Biochemist: What surface does this minibinder cover on its target, an RHS repeat-associated core domain-containing protein from Enterobacterales?

The target sequence is MFRYYDPDSGRFTQQDPTGLAGGINLYQYAPNALGWVDPWGLSKTCKDPSKEATKWQGPGNDDYPGIDVYKNRRLKKGTILYALYPNGNQQPSYTVTFPTLLKYCENPLGYHQGLQVKLDPRWPIRIQVRAFYVSQDIDVAYGRAAANKLYGEGGELQFFIPEESRHLLKPGKILNI

The starting binder is MSELKKEAKKILAEIAEEVKDSSKSFEDFEDKMQTKIIEDLGGNELLYHILHDLFFIFIDLLEDLIKKLNQ

The predicted pose of the binder on its target:
């Protein structure tokens, strides 16, 4: 049974805190991962997706004064993501995975609150999502919508698709939440 | 769902074990795992989606652990 690995003592210190422990122990991979190198931090995009994901956030933005934390990730061709529908320009920007969608089955308000989507009371809330298929490998931002609690508790994970890559997401079925 | 999530965790661990020793970087490990998930599970819609979601959680937490251990 593995615990957290402490490099100073050379010992594992505690079990995996993530709730993945029923099938996965992160410390099992620490020796491999500590030896891995990125040959020189290859730049594969024209822009920083995590910076673009927070472009309209911060002090002085009345709508989204809190700044979320994102990491850059690469999505492989064949990845399937879901975005609120309708979208005016029909290109998705903030997307979720299917398990996040299922968490809010028949609960569109909960979905909006979990992703901290601003509601406009003059318009009906969106009750649908559209599936999108990644048609080639792309770099995206990955993080939680958590910094703007005025729209809900938040905390759901999402992928932000940089503008330059949105055309590479091909539309699929429209689903009710 | 609980049973599918349990199965997905097992499969994720099996894939990680399969590719860890041949991986040359964190990016290479991530790439090999994602490719394997898509190749092996792309035809099983629900299990694929659960596994895919767990994969990104796993990668995120592993990356954070490695950064912590390197301090």
């Amino acid at each position: 049974m593995f615990r957290y690995y402490d490099p100073d003592s050379g010992r594992f210190t505690q079990q995996d805190p993530t709730g993945l422990a029923g099938g996965i122990n992160l410390y099992q991979y620490a020796p491999n991962a500590l030896g891995w190198v990125d040959p020189w931090g290859l730049s594969k995009t024209c822009k920083d997706p995590s910076k673009e994901a927070t472009k309209w956030q911060g002090p002085g933005n009345d709508d989204y004064p809190g700044i979320d934390v994102y990491k850059n990730r690469r999505l492989k061709k064949g990845t399937i993501l879901y975005a609120l529908y309708p979208n005016g320009n029909q290109q998705p920007s903030y997307t979720v995975t299917f398990p996040t969608l299922l968490k809010y089955c028949e609960n569109p308000l909960g979905y909006h609150q979990g992703l901290q989507v601003k509601l406009d009371p003059r318009w009906p809330i969106r009750i649908q999502v559209r599936a999108f298929y990644v048609s080639q490998d792309i770099d995206v931002a990955y993080g939680r919508a958590a910094a703007n609690k005025l729209y809900g508790e938040g905390g759901e994970l999402q992928f932000f698709i940089p503008e330059e890559s949105r055309h590479l997401l091909k539309p699929g079925k429209i689903l009710n939440i | 769902m609980s049973e599918l999530k349990k199965e997905a965790k097992k499969i994720l661990a099996e894939i990680a074990e399969e590719v860890k020793d041949s991986s040359k970087s964190f990016e290479d490990f991530e790439d090999k795992m994602q490719t394997k998930i898509i190749e092996d599970l792309g035809g099983n819609e629900l299990l694929y989606h659960i596994l895919h979601d767990l994969f990104f959680i796993f990668i995120d937490l592993l990356e954070d652990l490695i950064k912590k251990l390197n301090q």

Structural biologist: Its three helices cover a hydrophobic stretch including target Ile24, Leu26, Tyr29 and Trp36, strands bearing Lys71, Arg73 and Lys76, and a patch around Ile80 and Phe98. The structures and binding outcomes here are model predictions, not measurements.

Biochemist: Taking that binder as the baseline, what about lysine 20 to histidine, isoleucine 38 to proline, leucine 46 to glutamate and leucine 62 to alanine?

Structural biologist: Predicted binding is greatly reduced, and no reliable pose emerges. Binder Lys20 and Leu62 originally rest on target Tyr29, and Leu46 on target Phe98. Lost packing could matter, as could a proline disrupting helix 2.

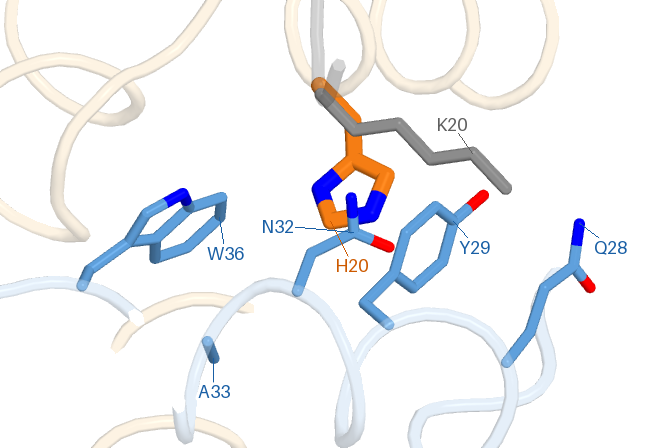
Lysine 20 to histidine, laid onto the baseline pose near target Tyr29 and Asn32, with the old side chain gray, the new orange and target residues blue. These views use one predicted model apiece and draw its polar contacts as dashes; some don't hold up in repeat predictions, and the text doesn't count them.

Biochemist: And leucine 12 to lysine with aspartate 53 to glutamate?

Structural biologist: Predicted binding is much weaker, again without a dependable pose. In the baseline, Leu12 lies against target Ile24 and Asp53 hydrogen-bonds to target Thr97. Charge may suit the first site poorly, or extra length the second.

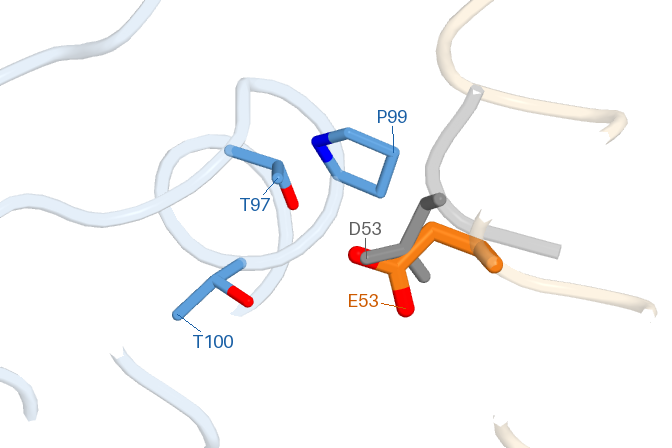
Aspartate 53 to glutamate, laid onto the baseline pose near target Thr97 and Pro99.

Biochemist: In helix 3, what do histidine 52 to leucine and leucine 65 to alanine do?

Structural biologist: Predicted binding is improved, making this variant the baseline. Leu52 only grazes target Thr79, where histidine packed, and Ala65 gives up target Leu26 and Tyr27. Elsewhere, binder Ala13 gains packing on target Ile24 and Ile59 on target Arg73, but other contacts vanish, so the gain has no clear explanation.

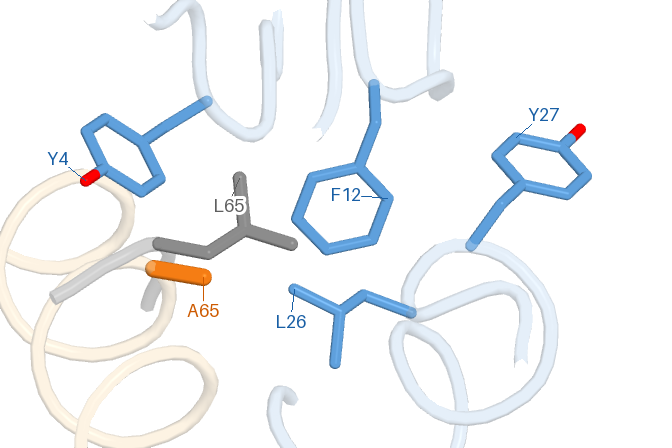
Leucine 65 to alanine, near target Leu26 and Tyr27.

Biochemist: How about isoleucine 57 to aspartate with leucine 69 to alanine?

Structural biologist: That is predicted to impair binding severely, leaving the pose uncertain. Ile57 normally nestles against target Leu157, while Leu69 only brushes target Leu34. A carboxylate replacing hydrophobic packing is the likelier problem.

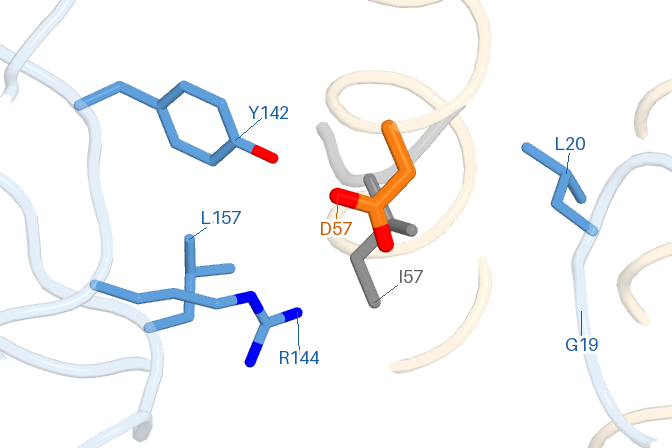
Isoleucine 57 to aspartate, near target Leu157 and Arg144.

Biochemist: What follows from alanine 13 to valine and leucine 54 to glutamate?

Structural biologist: Predicted binding is weaker. Val13 keeps alanine's contact with target Ile24, but Glu54 loses leucine's faint touch on target Leu20, and binder Asp53 stops packing on target Thr97. Charge beside a hydrophobic surface may be unwelcome.

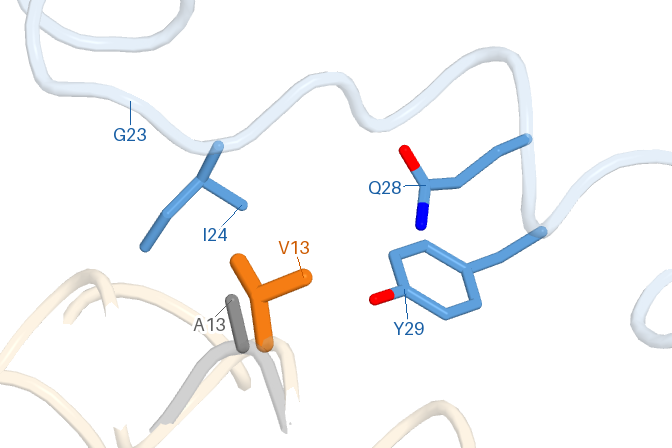
Alanine 13 to valine, near target Ile24 and Tyr29.

Biochemist: Next, leucine 46 to methionine and isoleucine 66 to valine?

Structural biologist: Predicted binding is stronger, and both join the baseline. Met46 retains target Phe98 and also reaches Leu102, plausibly because it is longer and more flexible. Val66 keeps target Ala33 but loses Trp36, while binder Leu61 and Leu62 regain packing on target Leu26 and Tyr29, respectively. Either mutation could be responsible.

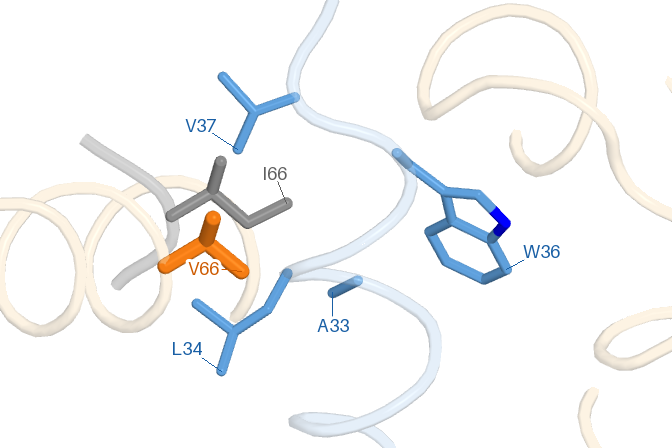
Isoleucine 66 to valine, near target Ala33 and Trp36.

Biochemist: What about leucine 52 to isoleucine with isoleucine 59 to glutamate?

Structural biologist: Predicted binding is sharply reduced. Ile52 grazes target Thr97 instead of Thr79 and Ile80, and Glu59 turns a light touch on target Arg73 into a salt bridge. However, the binder shifts, and helix 1 loses contacts with target Ile24, Gln28 and Tyr29, which apparently outweighs the new charge pair.

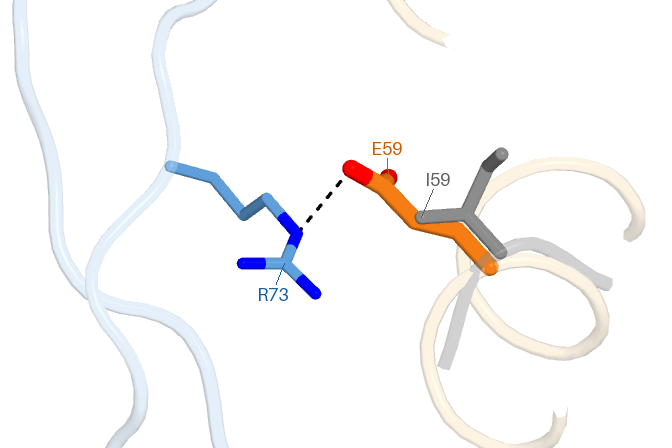
Isoleucine 59 to glutamate, beside target Arg73.

Biochemist: And aspartate 21 to glutamate with phenylalanine 58 to glutamine?

Structural biologist: These are predicted to impair binding greatly. Glu21 loses aspartate's hydrogen bond to target Asn32. Phe58 spans target Ile24, Leu26 and Tyr29, whereas Gln58 keeps only Leu26, and the pose moves. A polar amide probably fills that hydrophobic space less well than a ring.

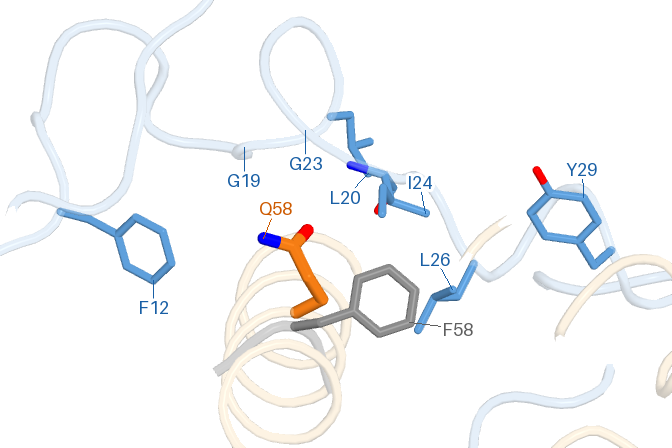
Phenylalanine 58 to glutamine, near target Ile24, Leu26 and Tyr29.

Biochemist: How does lysine 9 to methionine fare with leucine 52 to valine?

Structural biologist: Predicted binding is reduced. Met9 trades lysine's hydrogen bond to the backbone of target Ala21 for packing on Leu20 and Gly23. Val52, perhaps too short, loses even the light contact with target Thr79 and Ile80.

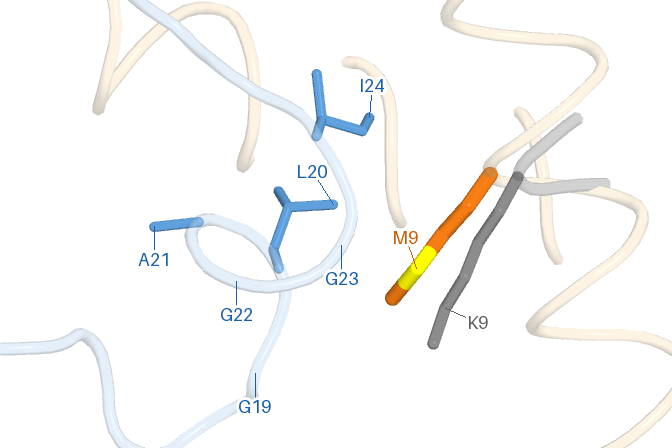
Lysine 9 to methionine, near target Leu20, Ala21 and Gly23.

Biochemist: What about leucine 52 to methionine with leucine 61 to valine?

Structural biologist: Predicted binding is weaker. Met52 still grazes target Thr79, and Val61 still meets target Leu26, though binder Glu30 loses a salt bridge to target Arg73. Valine favors helices less than leucine, but the contacts leave the cause unclear.

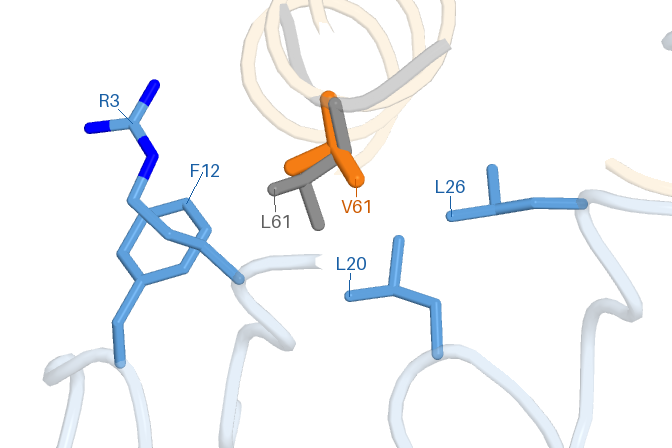
Leucine 61 to valine, near target Leu20 and Leu26.

Biochemist: And phenylalanine 29 to tyrosine with methionine 46 to isoleucine?

Structural biologist: Predicted binding is far weaker. Binder Tyr29 stays on target Trp36, while Ile46 holds target Phe98 but misses Leu102. Shorter reach or the added hydroxyl may cost something, although such modest contact changes hardly explain the drop.

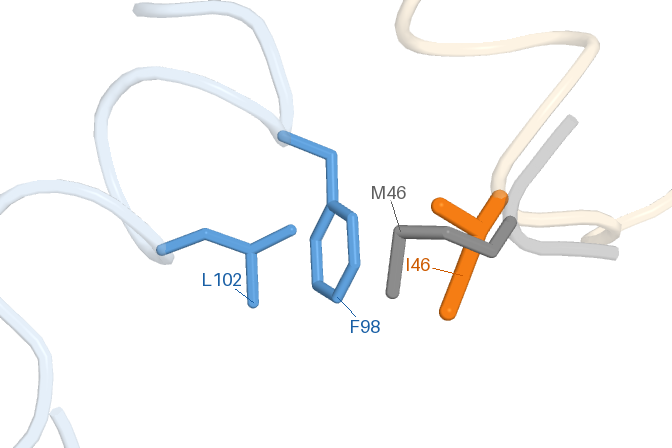
Methionine 46 to isoleucine, near target Phe98 and Leu102.

Biochemist: What happens with histidine 49 to threonine and leucine 52 to methionine?

Structural biologist: Predicted binding is heavily reduced. Thr49 keeps target Ile80 and Phe98 but loses Tyr82, Met52 skims target Thr79, and binder Met46 leaves target Leu102. The earlier Met52 variant suffered less, hinting that histidine's ring matters, though neither variant isolates it.

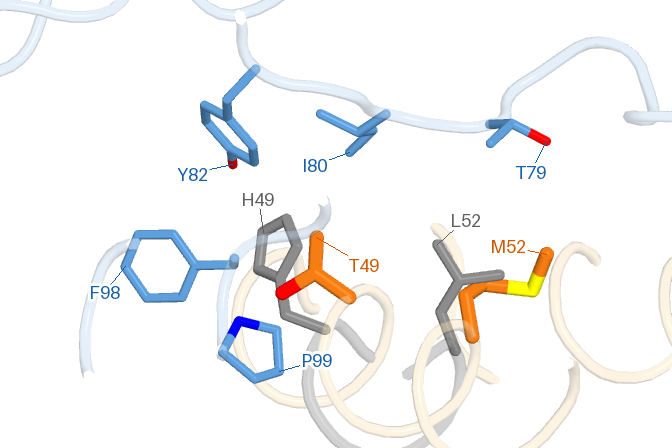
Histidine 49 to threonine and leucine 52 to methionine, near target Thr79, Ile80, Tyr82 and Phe98.

Biochemist: What about lysine 9 to glutamate, threonine 35 to glutamate, leucine 41 to lysine and leucine 69 to alanine?

Structural biologist: The combination is predicted to improve binding and becomes the baseline. Glu9 swaps the bond to target Ala21 for packing on Ile24. Glu35 forms a salt bridge with target Lys76, which threonine only brushed. Lys41 hydrogen-bonds to the backbone of target Gly78, where leucine had no lasting contact, and Ala69 remains peripheral. Binder Glu27 and Asp31 also pair with target Arg74. Charge complementarity along helix 2 plausibly helps, but the credit cannot be divided.

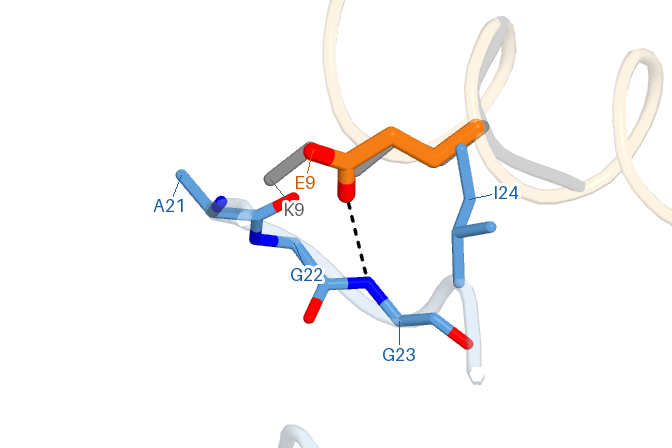
Lysine 9 to glutamate, near target Ala21 and Ile24.

Biochemist: And isoleucine 57 to aspartate with aspartate 64 to glutamate?

Structural biologist: Predicted binding is much weaker. Asp57 exchanges packing on target Leu157 for a salt bridge with Arg144, while Glu64 loses aspartate's bridge to target Lys71. Binder Asp60 also loosens its hold on that lysine. The new pairing seems poor compensation.

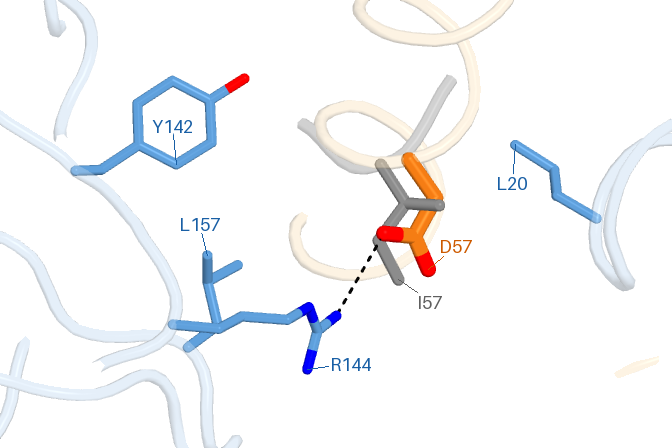
Isoleucine 57 to aspartate, near target Arg144 and Leu157.

Biochemist: What about glutamate 27 to serine with isoleucine 57 to aspartate?

Structural biologist: Predicted binding is again greatly reduced. Ser27 gives up the salt bridge to target Arg74, and Asp57 leaves target Leu157, only brushing Arg144. Every Asp57 variant fares badly, whatever accompanies it, which suggests this position needs hydrophobic packing.

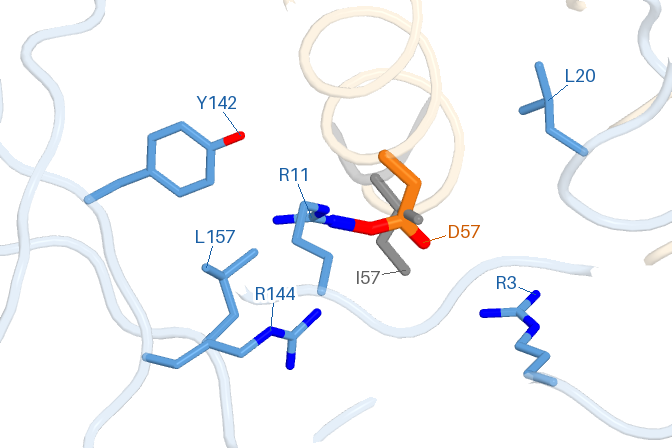
Isoleucine 57 to aspartate, near target Tyr142, Arg144 and Leu157.

Biochemist: Which design is best overall?

Structural biologist: The baseline carrying Glu9, Glu35, Lys41, Met46, Leu52, Ala65, Val66 and Ala69. Its predicted binding is much stronger than the starting binder's, with a confidently modelled interface.

Its sequence is MSELKKEAEKILAEIAEEVKDSSKSFEDFEDKMQEKIIEDKGGNEMLYHILLDLFFIFIDLLEDAVKKANQ

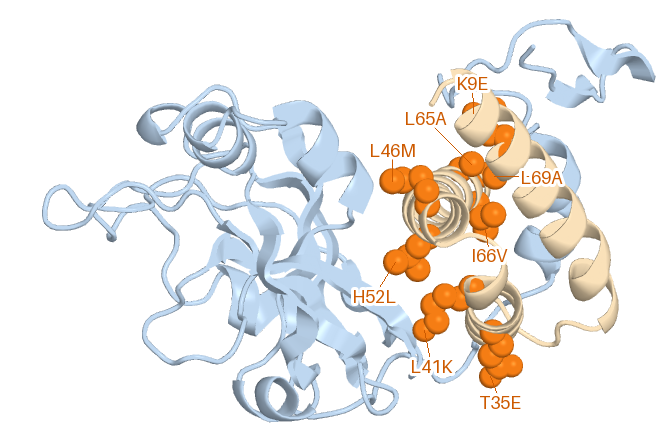
The final complex, with the target pale blue, the binder pale orange and side chains differing from the start as orange spheres.

Biochemist: So what does this target want from a binder?

Structural biologist: The predictions favor hydrophobic packing bordered by matched charges, though mutations always come in groups, so individual preferences are inferences. Binder Leu12, Phe58, Leu61 and Leu62 cover the target's Ile24, Leu26 and Tyr29 patch, and Phe26 and Phe29 meet its Trp36. Binder Phe56 lies on target Tyr142 and Phe159, and Ile57 on target Leu157. Around target Phe98, the favored binder residues are a long, flexible Met46 and a ring-bearing His49. Leucine is favored at binder position 52, while small side chains suffice at 65, 66 and 69.

Acidic binder residues at 27, 31 and 35 complement target Arg74 and Lys76, and those at 60, 63 and 64 complement target Lys71 and Arg73. The predictions argue against lengthening binder Asp21, Asp53 or Asp64, putting proline in a helix, or making hydrophobic positions such as 57 and 58 polar, even when a salt bridge is on offer.